# Mutating a minibinder against Aeromonas cytochrome c

The target was cytochrome c from Aeromonas: MPKWVYTLPLLALAWGHQAKAADIDAGKAKSVVCAACHGADGKASVPTYPHLAGQNQAYLLKQMEAFKEGSRTEPLMVPFMAMLTEADMENLAAYYASLK

The starting minibinder was: MEREAYRFFRRLGFSRRESRHFARMIARDPSLRLVYRAVFEARRKKPHKRRALERLVRAYRRAFRKAPESQYIHLFPPLLGMMAMILFQ

Backbone model:
């Protein structure tokens, strides 16, 4: 490994806010807020709620962002998205996309 | 756990009828049980969230009072999810 990998994460010193890979474990932990409707395994038991398990990660994130910014409306979903951070949404999208 | 869940929602201010129905749904649905258990344990650890939970309950009581029991399956899961949202922020 090149030696510069051990110096310091200059991005962390200079900008401190870079793009991080989505965190599936954090997404799983946050998914408790979704599971009453969408199922603990991302498979809803009530027909009115869509399954989330295995959906495309970018599609899931785009839909959550659309709810949060108001370009997609669903009265039941909008309040949930309003309370989620961008990191929450990225992590949830990664978690649900990782399910079968 | 059905009796525990009944008392939990009674203490939050739901009617006997509402609380009985919620407890039955929790008993019958593994995902509702998982979320209910997480909410129950987190509430004990976070007494400072009690007022926020009470405000949420007040907002939902209007909907439950107007709804027939057949609609509870559509109203209760969102309520439980919002409780989790308050507790796990």
């Amino acid at each position: 490994m090149p030696k510069w990998v051990y110096t310091l994460p200059l991005l962390a010193l200079a900008w401190g806010h870079q793009a991080k890979a989505a965190d599936i474990d954090a997404g799983k932990a946050k998914s408790v807020v979704c599971a009453a409707c969408h199922g603990a395994d991302g498979k809803a038991s009530v027909p009115t709620y869509p399954h989330l398990a295995g959906q495309n990660q970018a599609y899931l994130l785009k839909q959550m962002e659309a709810f949060k910014e108001g370009s997609r409306t669903e009265p039941l979903m909008v309040p949930f998205m309003a309370m989620l951070t961008e990191a929450d949404m990225e992590n949830l999208a990664a978690y649900y996309a990782s399910l079968k | 756990m059905e009796r525990e869940a009944y008392r939990f929602f009674r203490r939050l201010g739901f009617s006997r009828r509402e609380s009985r129905h919620f407890a039955r749904m929790i008993a019958r649905d593994p995902s509702l049980r998982l979320v209910y258990r997480a909410v129950f344990e987190a509430r004990r650890k976070k007494p400072h969230k009690r007022r926020a939970l009470e405000r949420l309950v007040r907002a939902y009581r209007r909907a439950f009072r107007k709804a027939p029991e057949s609609q509870y399956i559509h109203l209760f899961p969102p309520l439980l999810g919002m409780m989790a949202m308050i507790l796990f922020q």

All structures and binding outcomes described here were computed; none was measured.

## Helix 3 and the target's alanines

The first candidate carried L32F/L34M/V35I, all in the binder's helix 3. L32 rested on target A36, L34 grazed target A40, and V35 lay against target V32, A35 and A36. By the model, this candidate was far less likely to bind, so the starting sequence remained the working design. F32 still met target A36 and M34 settled onto target A40, but I35 lost target A36, and binder F88 lost its backbone hydrogen bond to target K30. Isoleucine's extra carbon may have spoiled a close fit, although the mutations could not be judged separately.

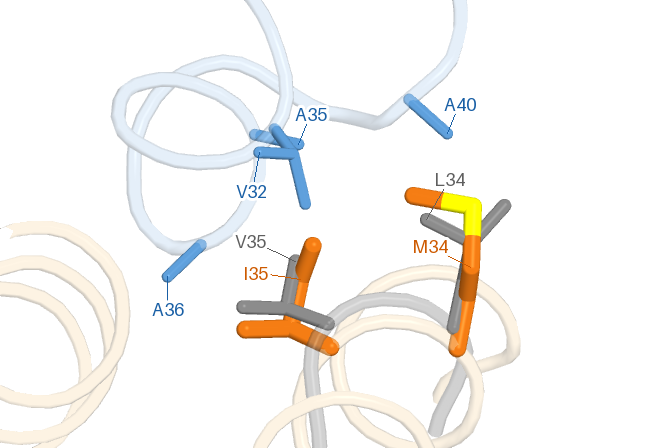
Binder mutations V35I and L34M, with old side chains in gray and new ones in orange, beside target V32, A35, A36 and A40 in blue. Dashes in these pictures mark polar contacts in a single prediction; a bond that most other predictions lack is treated as absent in the text.

L34F/A38H enlarged two helix 3 residues at the fringe of the interface, where L34 brushed target A40 and A38 only just reached target V32. The pair was predicted to be very harmful. The model could not place the binder reliably, which left no contacts to show whether either ring was at fault.

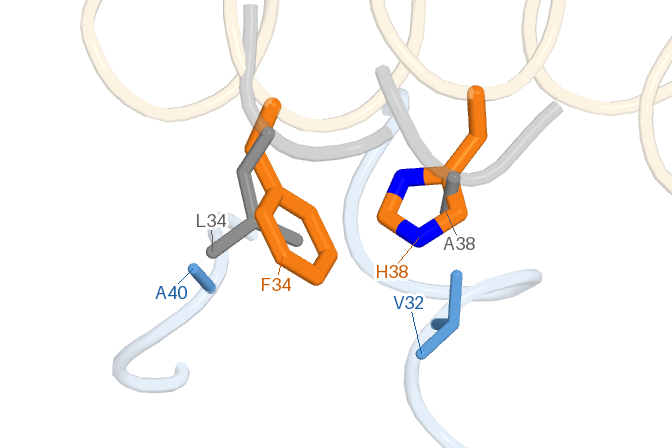
Binder mutations L34F and A38H near target V32 and A40.

## Helix 5 and its neighbors at the interface

S31A/P77L/F88M involved both contacting helices. In helix 3, S31 touched target G39 and hydrogen-bonded to the backbone of target A40. In helix 5, P77 sat on target A36 and C37, while F88 leaned on target V32 and bonded through its backbone to target K30. The combination was predicted to be harmless but no help, and it was not kept. L77 extended its reach to target V46 and Y49, A31 touched target G39 and A40, and M88 stayed on target V32. However, the hydrogen bonds at both 31 and 88 disappeared, as did one from binder H74 to target Y49, and binder P78 left target C37. Gains and losses may have cancelled.

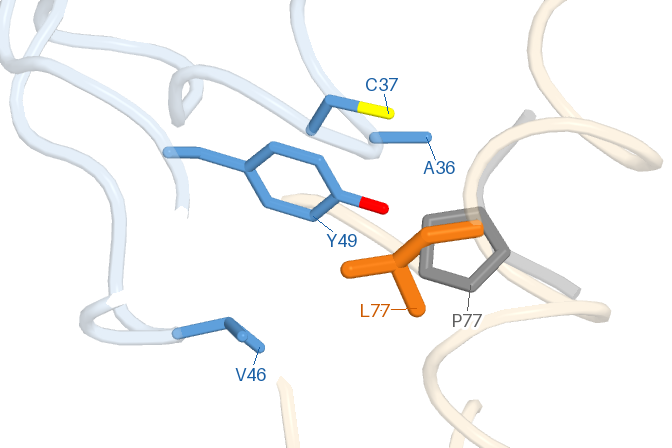
Binder mutation P77L with target A36, C37, V46 and Y49.

I73T/P77I/M85F lay entirely within helix 5. I73 had touched target V46, P77 had covered target A36 and C37, and M85 had nestled among target V33, F80, M83 and L84. The model rated this candidate much less likely to bind and found no dependable arrangement for the complex. A rigid ring might fit that hydrophobic patch less well than flexible methionine, but the more polar threonine or the loss of proline could also have been responsible.

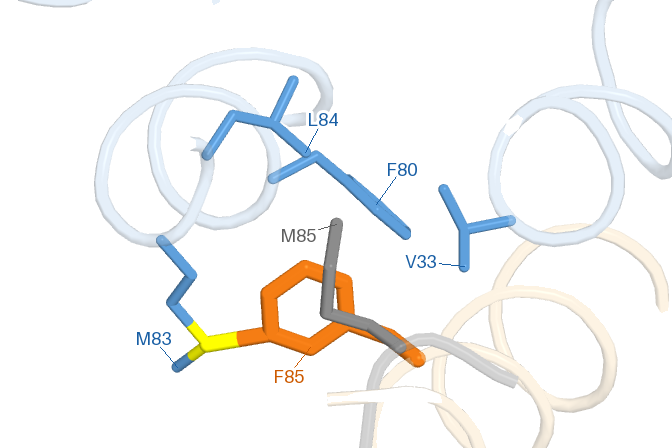
Binder mutation M85F with target V33, F80, M83 and L84.

Next came L34V/L80W/M82F. Besides L34 at the edge of target A40, it changed two helix 5 residues: L80, which lay on target A36, and M82, which spanned target P79, F80 and M83. Together these mutations were predicted to be strongly harmful. No trustworthy bound structure emerged, so crowding by the two new aromatic side chains was only a plausible guess.

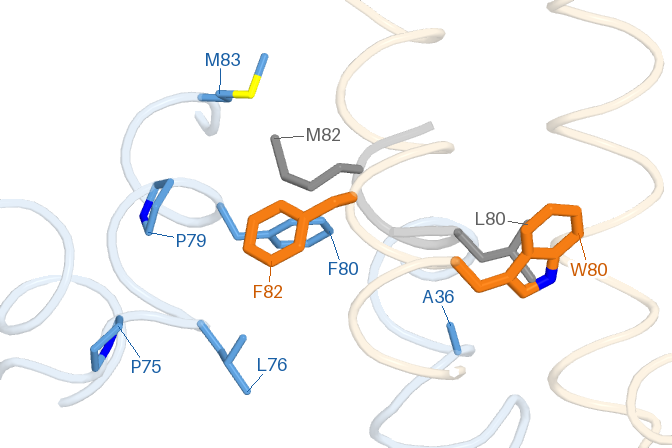
Binder mutations M82F and L80W with target A36, P79, F80, M83 and nearby residues.

L32E/M82A/M85S replaced three hydrophobic side chains with charged or small ones. Beforehand, L32 had met target A36, while the methionines covered the target surface formed by V33, P79, F80, M83 and L84. Binding became far less likely, by the model. E32 hardly reached target A36, A82 retained only target F80, and S85 retained target V33 and M83. Binder H74 gained a hydrogen bond to target T48, which evidently did not compensate. The likely cause was a loss of buried nonpolar surface, with the added difficulty that alanine offers a glutamate no polar partner.

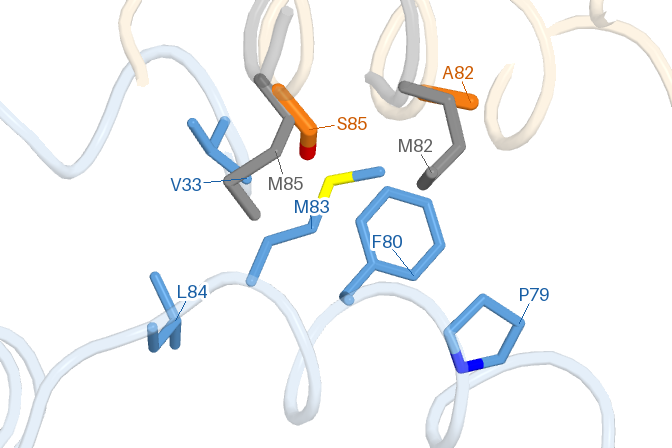
Binder mutations M85S and M82A with target V33, P79, F80, M83 and L84.

## The ends of helix 5

F88V alone shortened the residue that leaned on target V32 and made a backbone hydrogen bond to target K30. The candidate was about as likely to bind as the working design, by the model, and was set aside. Valine still reached target V32. Its bond to target K30 was gone, but neighboring binder Q89 now touched that lysine and hydrogen-bonded to it. The aromatic ring therefore seemed dispensable.

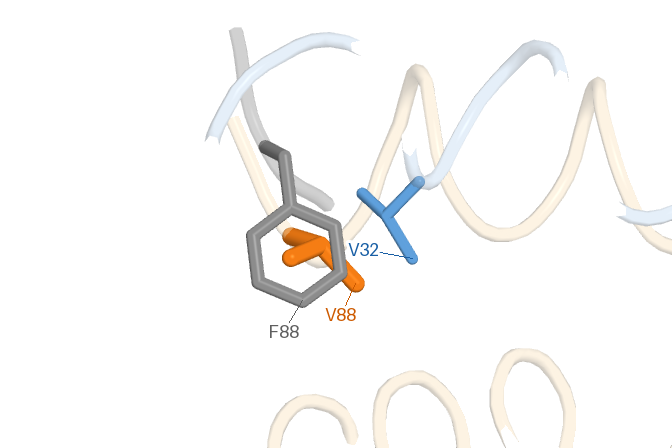
Binder mutation F88V beside target V32.

L32Q/L34E/I73Y put polar residues in place of the helix 3 leucines facing target A36 and A40. It also put tyrosine near the beginning of helix 5, where I73 had met target V46. The predicted effect was very harmful, and the binder's position became uncertain. A less hydrophobic helix 3 or excess bulk at 73 could have explained this, but there were no reliable contacts to check.

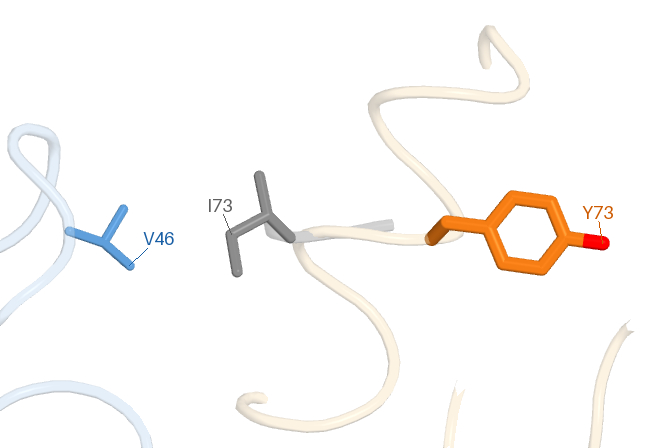
Binder mutation I73Y beside target V46, with the candidate superimposed on the working design's pose.

H74P/F88L altered two helix 5 residues that made backbone hydrogen bonds, H74 to target Y49 and F88 to target K30. The model judged the pair harmless, with no gain to carry forward. P74 preserved the bond to target Y49, presumably through its carbonyl, since proline has no amide hydrogen to donate. L88 kept target V32 but lost the bond to target K30, and binder V35 slipped off target V32. Neither original side chain appeared essential.

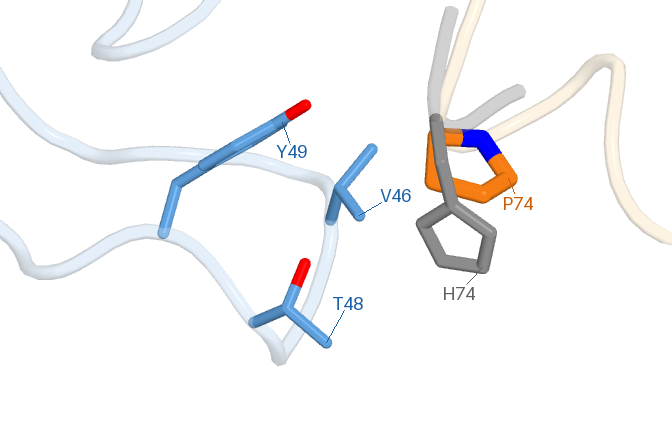
Binder mutation H74P with target V46, T48 and Y49.

## The supporting helices and the surface near target A36

E54R reversed a charge in binder helix 4, at a position with no persistent target contact. It left the predicted likelihood of binding essentially unchanged and was not adopted. The arginine found no lasting partner on the target either, probably because it lay too far away.

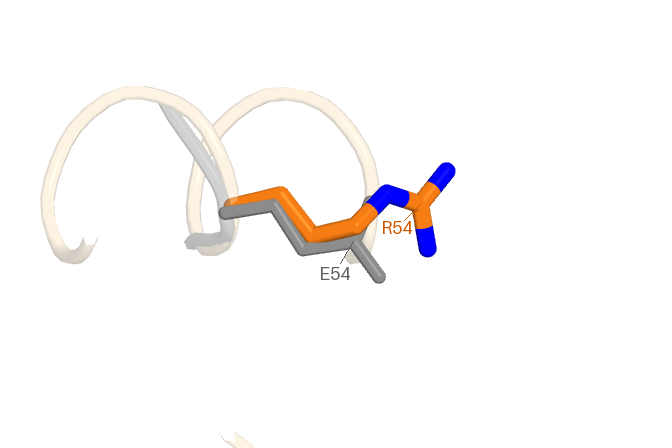
Binder mutation E54R, with no target residue near enough to draw.

A5Y/L32F introduced two aromatic residues. A5, in helix 1, had no regular contact with the target, whereas L32 rested on target A36. This candidate was more likely to bind, by the model, and became the working design. Y5 remained out of steady contact and F32 sat on target A36, so the contact partners did not explain the gain. A broad ring might have covered the small alanine better, or tyrosine might have steadied the binder's fold. L32F had also appeared in the first candidate, a reminder that a poor combination does not condemn each of its members.

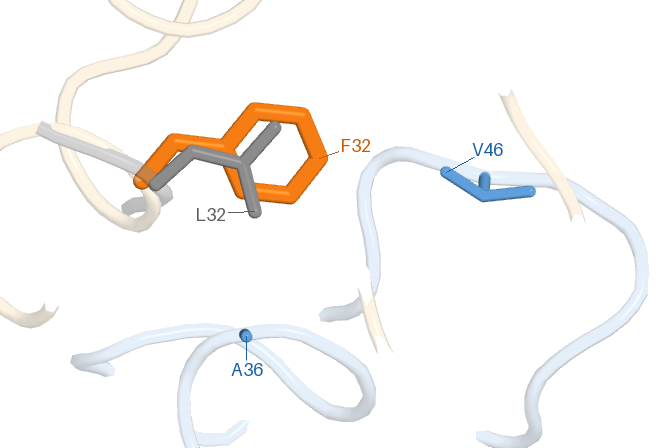
Binder mutation L32F with target A36 and V46.

## Polar contacts and the hydrophobic center

With A5Y/L32F in place, the next candidate added S31R/Q89F. S31 lay against target G39 and bonded to the backbone of target A40, while the binder's terminal Q89 now touched target M83. The model made this candidate far less likely to bind and could not settle on a complex. Alanine at 31 had been tolerated in an earlier combination, so arginine's bulk was a likelier problem than the missing hydroxyl. Q89F could equally have contributed.

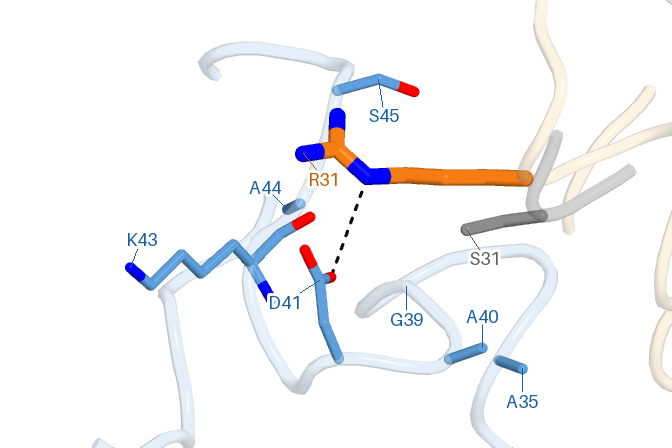
Binder mutation S31R with target G39, A40, D41 and surrounding residues.

A84H/M85F placed rings at adjacent helix 5 positions. A84 had touched target V33, and M85 had fitted among target V33, F80, M83 and L84. These mutations were predicted to do substantial harm. H84 reached target V32 as well as V33, but F85 held only target M83. Binder M82 also lost target P79, and binder F88 lost target K30 and V32. The rings may have pushed this stretch of helix out of its seat. Both candidates containing M85F had fared badly, although neither tested it alone.

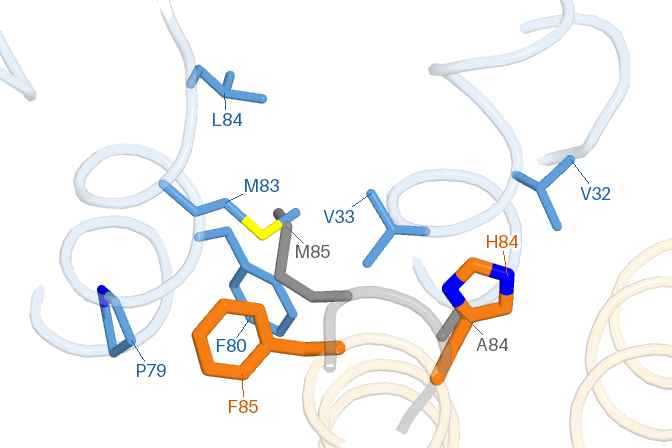
Binder mutations M85F and A84H with target V32, V33, P79, F80, M83 and L84.

D29A/L80I removed a loop aspartate that hydrogen-bonded to target S45 and reshaped the helix 5 leucine lying on target A36. By the model, the chance of binding fell sharply. No reliable placement was available to inspect. Alanine cannot make a side-chain hydrogen bond, and isoleucine branches closer to the backbone than leucine does, so either mutation might have disturbed the fit.

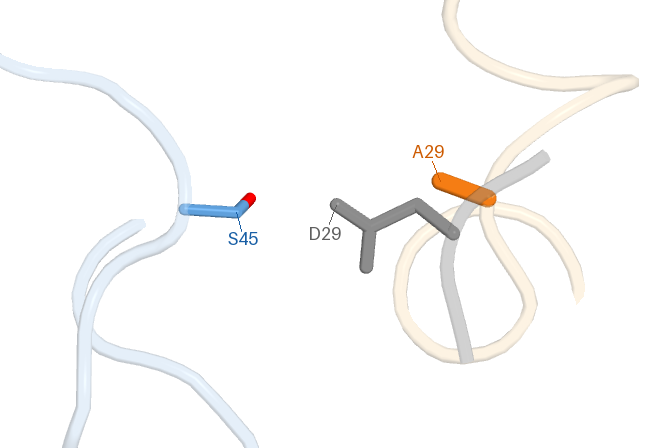
Binder mutation D29A beside target S45.

In F32R/L80M/Q89F, the first two mutations changed residues resting on target A36, and the third changed the terminal contact with target M83. The set was predicted to be severely harmful, with no convincing bound structure. Arginine may have been costly to strip of water against a nonpolar surface. That reading agreed with the candidates carrying glutamate or glutamine at 32, though each included other mutations.

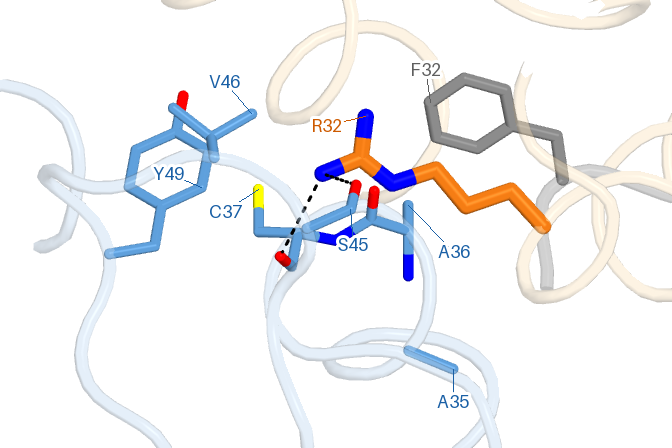
Binder mutation F32R with target A35, A36, C37, S45, V46 and Y49.

## Around target V32 and the binder's C terminus

F88A cut the side chain lying on target V32 down to a methyl group, at the residue whose backbone bonded to target K30. The mutation was predicted to be helpful and joined A5Y/L32F in the working design. A88 only skimmed target K30 and V33, and the hydrogen bond was absent, so the contacts did not account for the improvement. Alanine favors helices and might have stabilized the end of helix 5 or let it sit more comfortably. The neutral candidates with methionine, valine or leucine here likewise suggested that the ring contributed little.

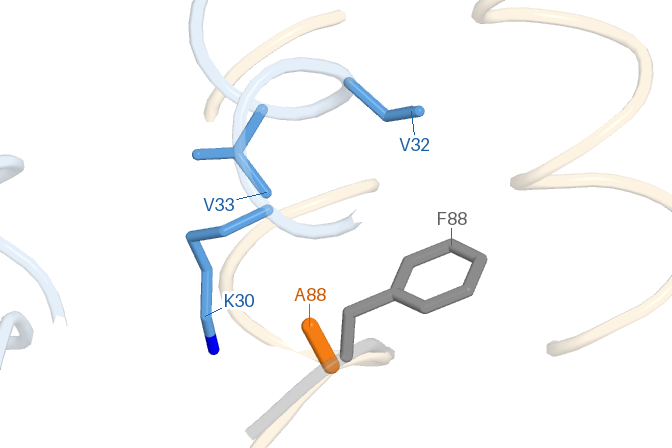
Binder mutation F88A with target K30, V32 and V33.

F22M/A38F/Q71E followed. Neither F22 in helix 2 nor Q71 in helix 5 consistently touched the target, and A38 in helix 3 only grazed target V32. The model found this candidate more likely to bind, and all three mutations entered the working design. F38 now pressed against target V32, while M22 and E71 made no steady contact and binder P78 lost target C37. The added hydrophobic contact was the most direct explanation, though it was not isolated. Histidine at 38 had been part of an unfavorable candidate, but it is more polar and had come with L34F while F88 was still present.

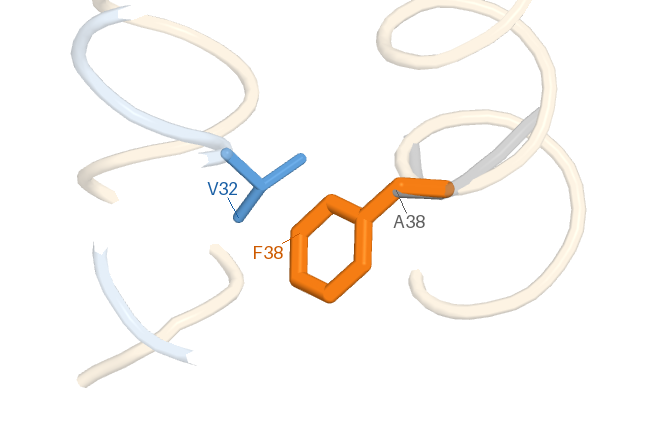
Binder mutation A38F beside target V32.

Q89R changed the terminal glutamine, which by now both touched target M83 and hydrogen-bonded to its backbone. It was predicted to be harmful and was not kept. R89 stayed against target M83 but made no such bond. Although arginine is a good hydrogen bond donor, its longer side chain probably missed the geometry that glutamine had reached.

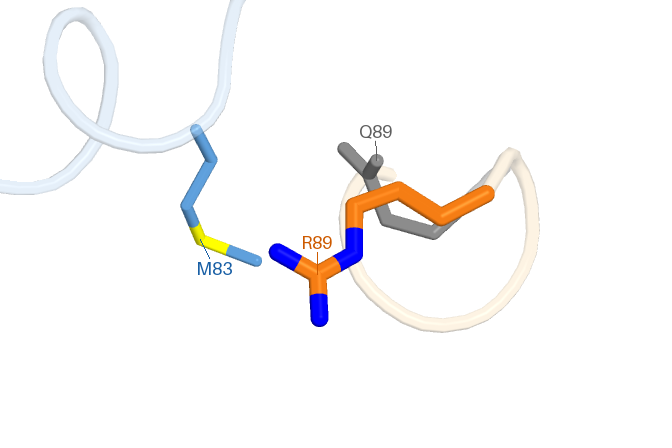
Binder mutation Q89R beside target M83.

## The interface as a whole

The best design carried A5Y/F22M/L32F/A38F/Q71E/F88A. By the model, it was far more likely to bind than the starting design, and its interface was predicted with confidence.

Its sequence was: MEREYYRFFRRLGFSRRESRHMARMIARDPSFRLVYRFVFEARRKKPHKRRALERLVRAYRRAFRKAPESEYIHLFPPLLGMMAMILAQ

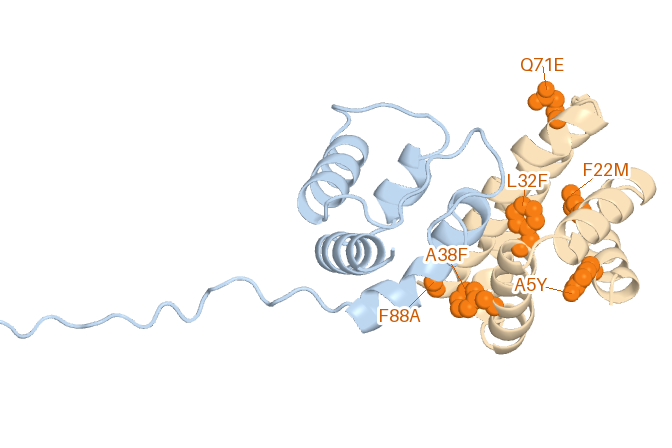
The whole final complex, with the target in pale blue, the binder in pale orange and side chains that differ from the start as orange spheres.

The predictions favored a closely fitted hydrophobic face built from binder helices 3 and 5. On helix 3, F32, V35 and F38 covered the target's V32, A35 and A36. On helix 5, P77 and L80 shared target A36, I73 met target V46, P78 met target L76, and small A84 sat on target V33. Flexible methionines at 82 and 85 lay across the patch around target F80. At the edges, the favored binder residues were polar: D29 bonded to target S45, S31 to the backbone of target A40, and Q89 to the backbone of target M83.

The clearest predicted preferences, drawn from single mutations, were for alanine over phenylalanine at binder position 88 and glutamine over arginine at 89. Less certainly, because the mutations came in groups, the predictions argued against polar or charged residues at 32, bulky ones at 31, 80 or 84, removing D29, and exchanging M82 and M85 for rings or much smaller side chains.